Our starting design is a 75-residue minibinder of three helices, lying across two patches of a MarR family transcriptional regulator from Methanococcoides. The structures and binding outcomes we will look at all come from computation, and none from measurement.

Here is the target: MDKKKQMVELHLEIDYLKRKMESNLVGQFVEKDDICLNKTANMAIHFIKREGEVMPSNLAKYLEIKKSSATSLIYSLEAEGLVYRNDDPSDRRKTLLGLTEKGLERSEYMLDKMCSVASECMSDLSDEDIDEALNAQKVLIKFHKHMHSHALLILEKIAREKRSDNN

And here is the starting binder: SEREETLEIAMSGISLLYNYFSNGNEEESPEDELEDVIEDVEDAMRENGIDDPELFEEARDLLEYFFEFFREFFQ

In silico complex, binder last:
Amino acid sequence: MDKKKQMVELHLEIDYLKRKMESNLVGQFVEKDDICLNKTANMAIHFIKREGEVMPSNLAKYLEIKKSSATSLIYSLEAEGLVYRNDDPSDRRKTLLGLTEKGLERSEYMLDKMCSVASECMSDLSDEDIDEALNAQKVLIKFHKHMHSHALLILEKIAREKRSDNN
Amino acid sequence: SEREETLEIAMSGISLLYNYFSNGNEEESPEDELEDVIEDVEDAMRENGIDDPELFEEARDLLEYFFEFFREFFQ
Repeated sequence: MDKKKQMVELHLEIDYLKRKMESNLVGQFVEKDDICLNKTANMAIHFIKREGEVMPSNLAKYLEIKKSSATSLIYSLEAEGLVYRNDDPSDRRKTLLGLTEKGLERSEYMLDKMCSVASECMSDLSDEDIDEALNAQKVLIKFHKHMHSHALLILEKIAREKRSDNN
Repeated sequence: SEREETLEIAMSGISLLYNYFSNGNEEESPEDELEDVIEDVEDAMRENGIDDPELFEEARDLLEYFFEFFREFFQ
């Protein structure tokens, strides 16, 4: 079997298994009154925690959602007291989002619940099995960084060719 | 660099266009969706301090190129 085709098929299988796990996990940990447990809100809180303070456009880009959708999400997170806005009245482009103390506590609560489930799921794995999985994850990160950087080169080539055709 | 950041922002916009066409039942017209995505990309570029007209034109060209590609592909 062609290794490039096999790589694509394995990526599709991994995506399927991850979606199945996420669906199961969401069903176990969703609190009715708490939007922080849905996937998009969790990704937003994670991104803000990791970056410290971010612009709304950075959040929209990270989440791969439209600006209007990110605006609605931010309003929801603010209403729950999880996110604060640090506005620059002279320049809207300098609005920064950060986590409140409640937002940080919610992030830690979510992480603890995820780690608890992961620990139970891995409880019958040996240290060797876990180490092998960790190494495989590191290799996948390296590979995906490579694929992303080459995707940008492809876009650059397309842009250059379009400008050349117009001239 | 500003060019690399522009390409990252444009890639995000291309993903939005793909999602629009692949879902197949959006209430907005394709042309309105393209303008929404262009505006989002241009706003993100400005928020990141990009003001080079060549880069704005490049981003728009990429978005229009993939818009026409997806429009034809999902027809």

One patch is a target helix bearing Leu152, Leu155, Ile158 and Ala159. The binder covers it with Leu7, Met11 and Ile14 from its first helix and Leu62, Tyr65 and Phe66 from its third. The other patch is more polar. There the binder's acidic second helix pairs with target Lys66 and Lys67 and hydrogen-bonds to target Ser57.

We begin by mutating the binder's Leu7 to Met, Glu47 to Ile and Tyr65 to Arg. Following these mutations, the binder is predicted to hold the target less tightly. No reliable pose emerges, so we can only reason from the old contacts. Ile cannot make Glu47's side-chain hydrogen bond to target Ser57, and Arg would bring positive charge to where Tyr65 rests on target Ile158 and Lys162. We keep the starting design.

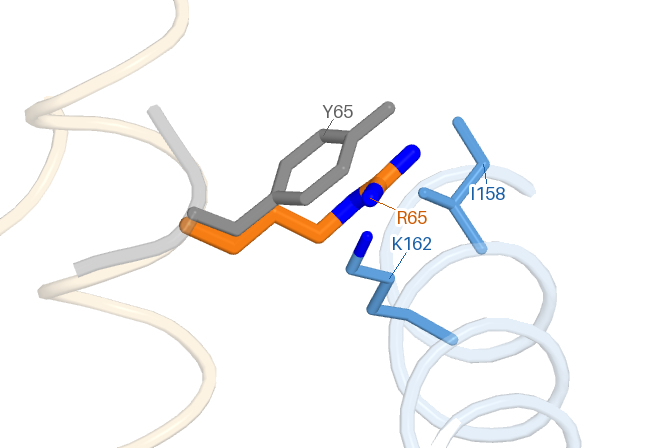
Tyr65 to Arg beside target Ile158 and Lys162, with the old side chain gray, the new one orange and the target's residues blue. Dashes in these pictures mark polar contacts in a single prediction; the text follows the consensus of the predictions, so the two can differ.

Next come Leu7 to Phe, Glu33 to Ile and Leu62 to Met. We flag this set as probably looser than the starting design. Its placement is again uncertain. Both leucines sit against the target's hydrophobic helix, where shape may matter as much as oiliness, and Ile cannot replace Glu33's salt bridge to target Lys66.

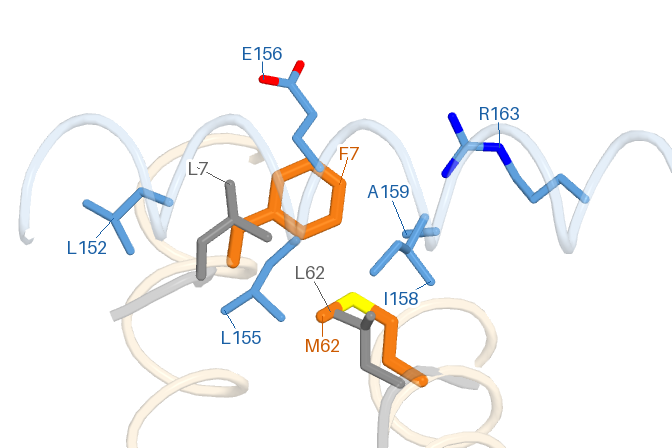
Leu7 to Phe and Leu62 to Met, with target Leu152, Leu155, Ile158 and Ala159.

Now take Ile9 to Phe, Asn48 to His and Asp61 to Glu. Predicted binding improves greatly. All three original residues only graze the target, and their larger replacements reach it. Phe9 lies against target Ser57 and Lys61. His48 packs on target Met55 and hydrogen-bonds to Ser57 and Asn58, while the binder's Glu61 hydrogen-bonds to target Asn166. The binder's Glu47 also gains a bond to the backbone of target Ser57, although Asp36 loses its salt bridge to target Lys66. The extra reach plausibly explains the gain, but we cannot divide the credit. This becomes the best design so far, and we build on it.

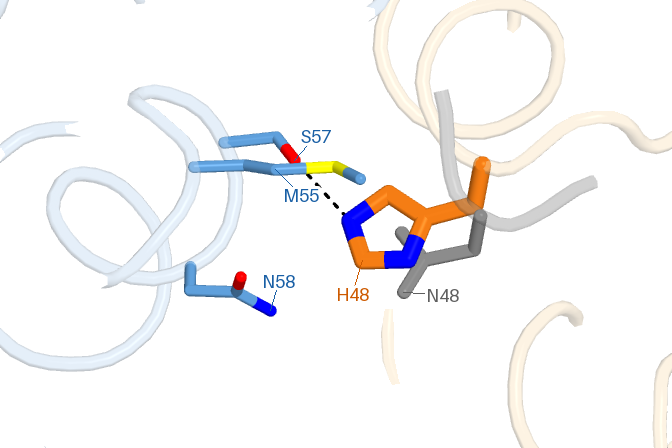
Asn48 to His, with target Met55, Ser57 and Asn58.

The next step changes Leu7 to Asp, Asp43 to Arg and Tyr65 to His. The predicted effect on binding is strongly negative. There is no trustworthy pose, but the old contacts suggest charge trouble. Asp7 would put an acid beside target Leu155 and Glu156, and Arg43 would turn a salt bridge with target Lys67 into a meeting of positive charges.

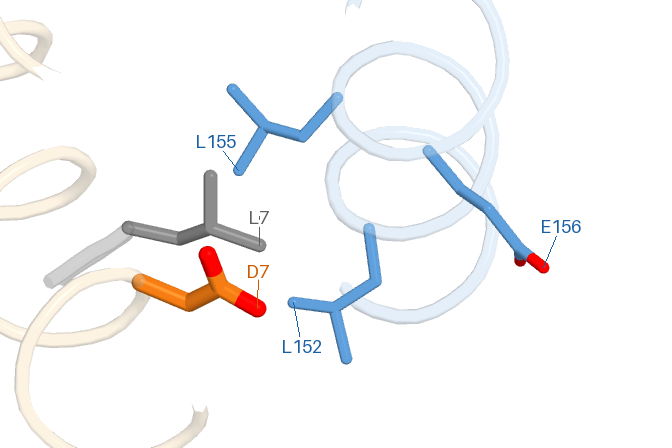
Leu7 to Asp, with target Leu152, Leu155 and Glu156.

Following Glu47 to Arg, Tyr65 to Phe and Phe66 to His, we expect much weaker binding. The complex cannot be placed with confidence. Arg is poorly suited to accept the hydrogen bonds that Glu47 takes from target Ser57, and His is a more polar cover than Phe66 for target Leu155 and Ile158. Even the modest change at position 65 cannot be cleared in this company.

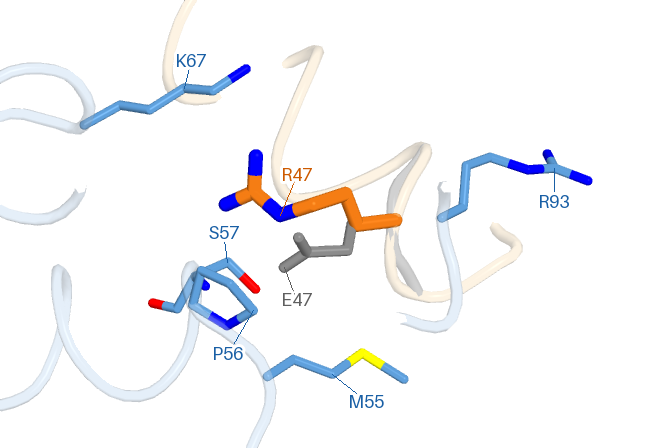
Glu47 to Arg, laid onto the earlier design's pose, with target Met55, Ser57, Lys67 and Arg93.

Consider Ser12 to Asp, Glu57 to Trp and Leu62 to Gln. This combination is probably far looser than the best design so far. It too lacks a dependable pose. The binder's Glu57 has no lasting contact to lose, and Ser12 rests on target Lys61. One suspect is Gln62, which would set a polar amide against target Ile158 and Ala159.

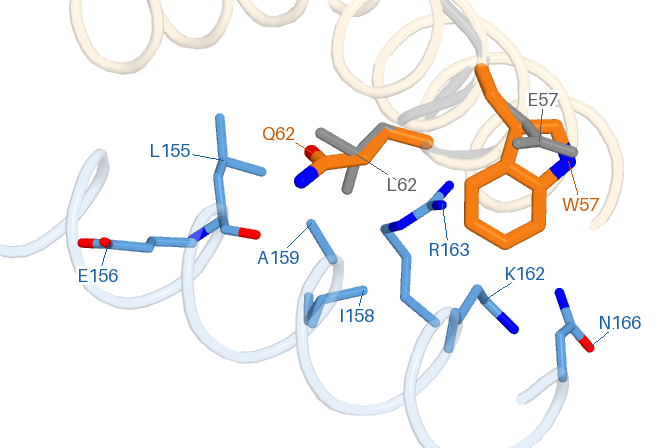
Leu62 to Gln and Glu57 to Trp, laid onto the earlier design's pose, with target Ile158, Ala159, Lys162 and Arg163.

Now we mutate Glu5 to Ile and return Phe9 to Ile and His48 to Asn. Modelled binding deteriorates sharply. Positions 9 and 48 both lose hold of the patch around target Ser57, and Glu47's bond to that serine's backbone goes with them. Position 5 has no stable contact before or after. Since the binder's Glu61 is still present, this suggests that Phe9, His48 or both supply much of the earlier gain, though Ile5 clouds the comparison.

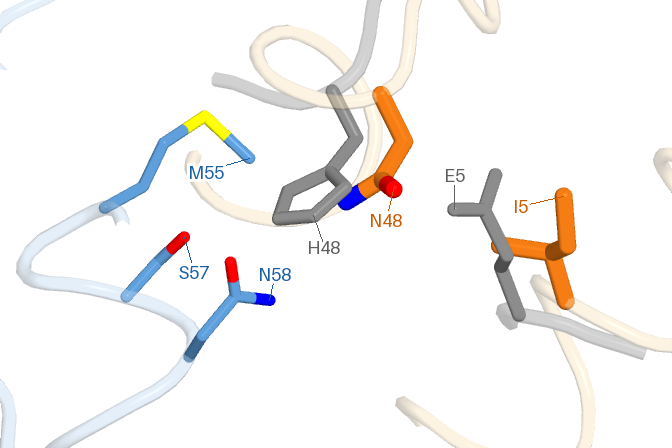
His48 to Asn and Glu5 to Ile, with target Met55, Ser57 and Asn58.

With Leu7 to Ile, Glu47 to Ala and Phe66 to Trp, the computed effect on binding is heavily negative. Ala47 is too short and has no polar group to keep the bonds to target Ser57. Ile7 shifts from target Leu155 and Glu156 to Leu152, and Trp66 keeps target Leu155 but loses Ile158. The binder's Glu8 also drops its hydrogen bond to target His148, so the disturbance appears to spread across both patches.

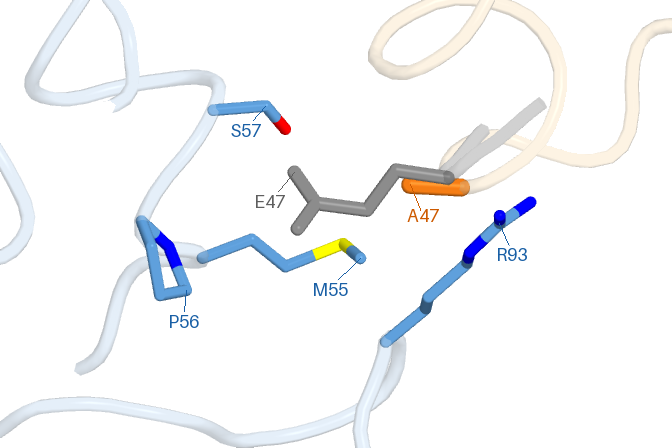
Glu47 to Ala, with target Met55, Pro56, Ser57 and Arg93.

After Phe9 to Tyr, Met11 to Trp and Glu47 to Leu, the binder is expected to bind far less tightly. Trp11 touches the same target residues as Met did, so the visible losses lie elsewhere. Tyr9 no longer holds target Ser57 and Lys61, and His48 comes off target Met55. Leu47 packs on target Met55 and Arg93 but gives up the hydrogen bonds to Ser57, which packing alone may not replace.

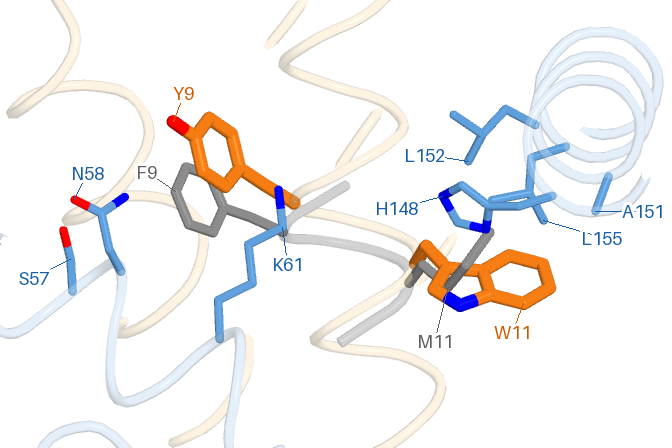
Met11 to Trp and Phe9 to Tyr, with target Ser57, Lys61, His148, Leu152 and Leu155.

Then we try Glu8 to Gln, Phe9 to Leu and Glu47 to Gln. We flag these as likely to bind much more loosely. No convincing pose is found. Gln keeps the length of Glu but drops the charge, which could weaken the hydrogen bonds to target His148 and Ser57. Leu9, meanwhile, lacks the flat ring that lies against target Lys61.

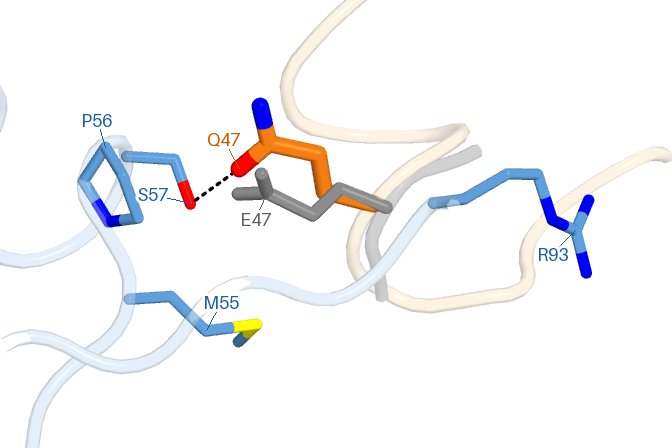
Glu47 to Gln, with target Met55, Pro56, Ser57 and Arg93.

Our next mutations are Ala10 to Thr, Glu42 to His and Glu58 to Met. Predicted binding improves. Positions 10 and 42 make no sustained target contact in either form. The binder's Met58 packs on target Ala159 as Glu did, and an uncharged side chain may suit that small hydrophobic partner better. Asp36 regains its salt bridge to target Lys66, but it also does so in variants that fare much worse, so the contacts only partly explain this result. We carry all three mutations forward.

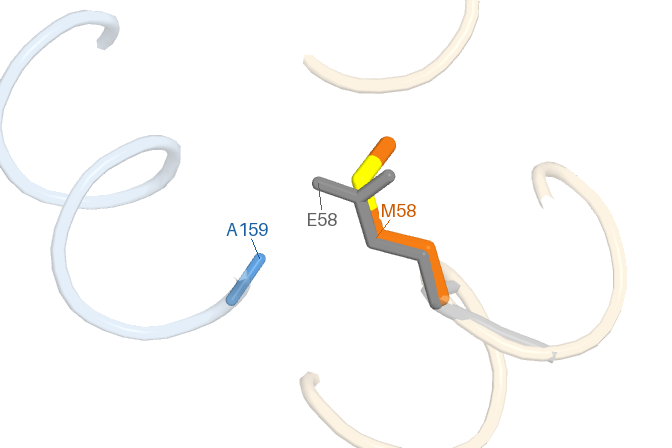
Glu58 to Met, with target Ala159.

From that design, we change Arg3 to Lys, Ser12 to Gln and Glu54 to Asp. The predicted effect is negative. Lys3 preserves the salt bridge to target Glu156, and Gln12 adds a hydrogen bond to the backbone of target Ile65. The shorter Asp54 loses its salt bridge to target Arg163, but the binder's Glu61 picks one up. The contacts offer no clear explanation, and they show that a new hydrogen bond is no guarantee of a better prediction.

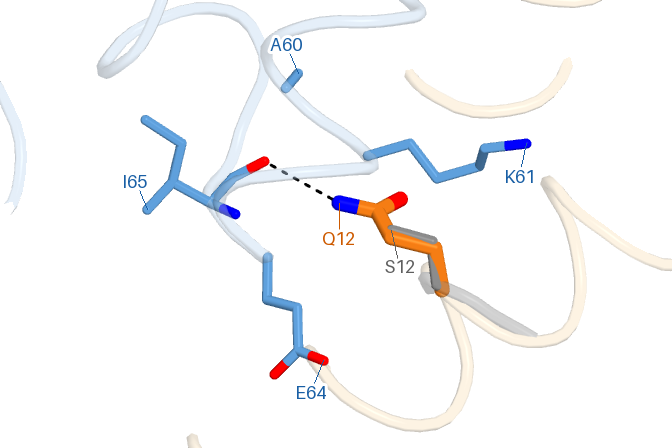
Ser12 to Gln, with target Lys61, Glu64 and Ile65.

Following Met11 to Leu, Ser29 to Thr and Met45 to Leu, the binder is predicted to grip more tightly. Only position 11 has a lasting target contact. Leu11 keeps target Leu152 and Leu155 while letting go of His148 and Ala151. A compact, less flexible side chain may fit those leucines better, or the other mutations may steady the binder's fold. This is now the best design so far.

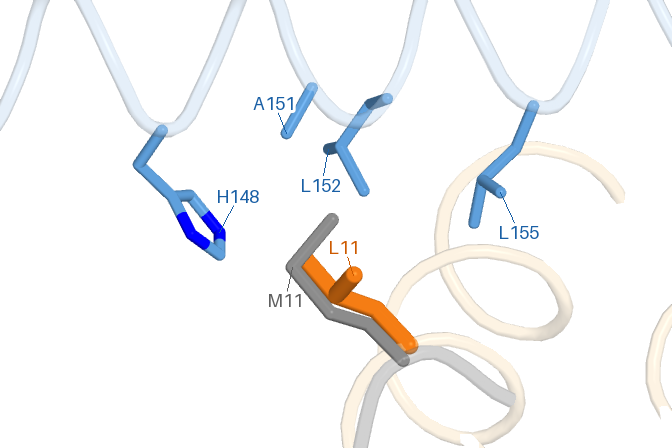
Met11 to Leu, with target His148, Ala151, Leu152 and Leu155.

We move on to Ala44 to Ser, Glu47 to Arg and Leu62 to Tyr. These are probably much looser than the best design so far. The pose is unresolved. Ala44 only brushes target Ser57, but Arg47 again removes the acid that bonds to it. Tyr62 may also be too bulky for the space Leu fills among target Leu155, Ile158 and Ala159.

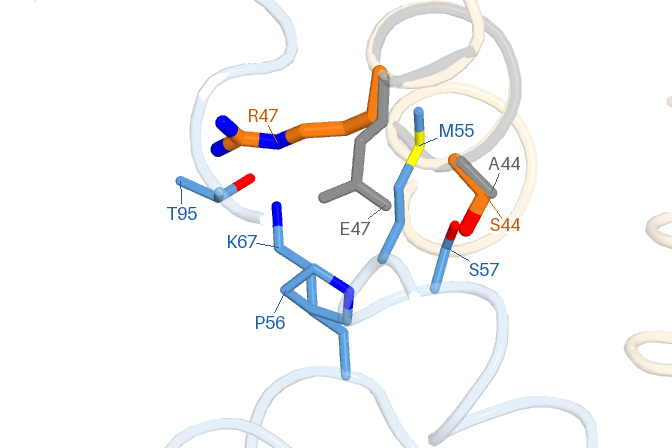
Glu47 to Arg and Ala44 to Ser, laid onto the earlier design's pose, with target Met55, Ser57 and Lys67.

After Leu7 to Met, Ser12 to Asp and Gly49 to Glu, computed binding falls steeply. Met7 and Asp12 keep their predecessors' partners. Glu49, in a binder loop, forms a salt bridge with target Lys94 but also sits near the like charge of target Asp91. On target Leu155, the binder's Leu11 gives way to Thr10. That repulsion, the shifted packing or the loss of a flexible glycine could each contribute.

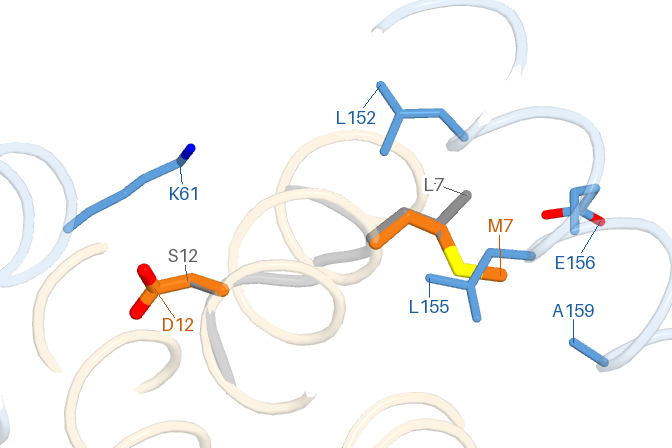
Leu7 to Met and Ser12 to Asp, with target Lys61, Leu152, Leu155 and Glu156.

Now take Glu8 to Met, Phe9 to Trp and Asp36 to Tyr. The expected effect on binding is strongly negative. Met8 still touches target Lys61 but loses the salt bridge to it, along with the hydrogen bond to target His148 and the packing on Leu152. Tyr36 abandons target Lys66, and the binder's Leu62 slips off target Leu155. Trp9 extends to target Asn58, but that extra reach apparently does not make up for the losses.

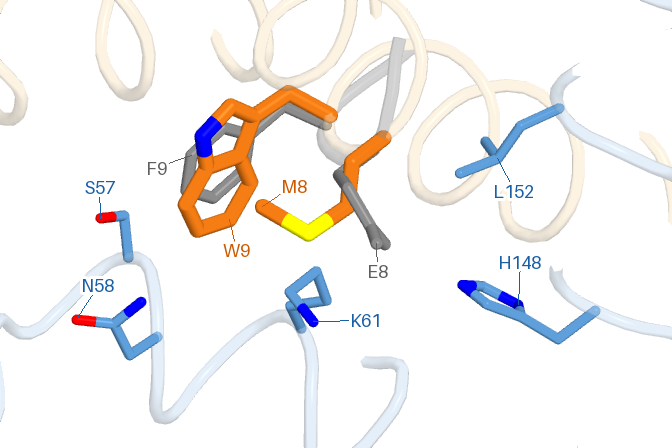
Phe9 to Trp and Glu8 to Met, with target Ser57, Asn58, Lys61, His148 and Leu152.

The best design overall therefore carries Phe9, Thr10, Leu11, Thr29, His42, Leu45, His48, Met58 and Glu61. It has a confidently modelled interface and is predicted to bind far better than the start.

Its sequence is: SEREETLEFTLSGISLLYNYFSNGNEEETPEDELEDVIEDVHDALREHGIDDPELFEMARELLEYFFEFFREFFQ

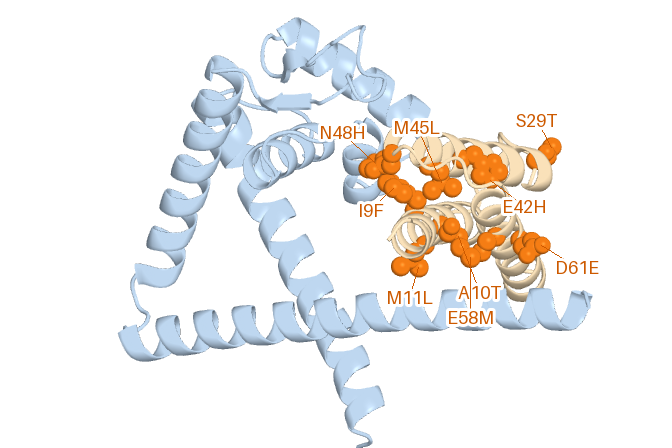
The whole final complex, with the target pale blue, the binder pale orange and the side chains that differ from the start as orange spheres.

So what does this target want? Every step changes several residues, so the lessons for single positions are inferences. Against the target helix from Leu152 to Ala159, the predictions favor closely fitted hydrophobic side chains: binder Leu7, Leu11, Met58 and Leu62, with aromatic Tyr65 and Phe66. Around target Met55, Ser57 and Lys61, they favor Phe9 for packing and Glu47 and His48 for hydrogen bonding. They also favor keeping acids at binder positions 8, 33, 36, 40 and 43, facing target Lys61, Lys66 and Lys67.

The predictions argue against polar or oversized replacements in the hydrophobic patch, against positive charge facing the target's lysines, and against giving up Phe9 or Glu47. Every variant that replaces either of those two is predicted to bind less well, even when the substitution looks conservative.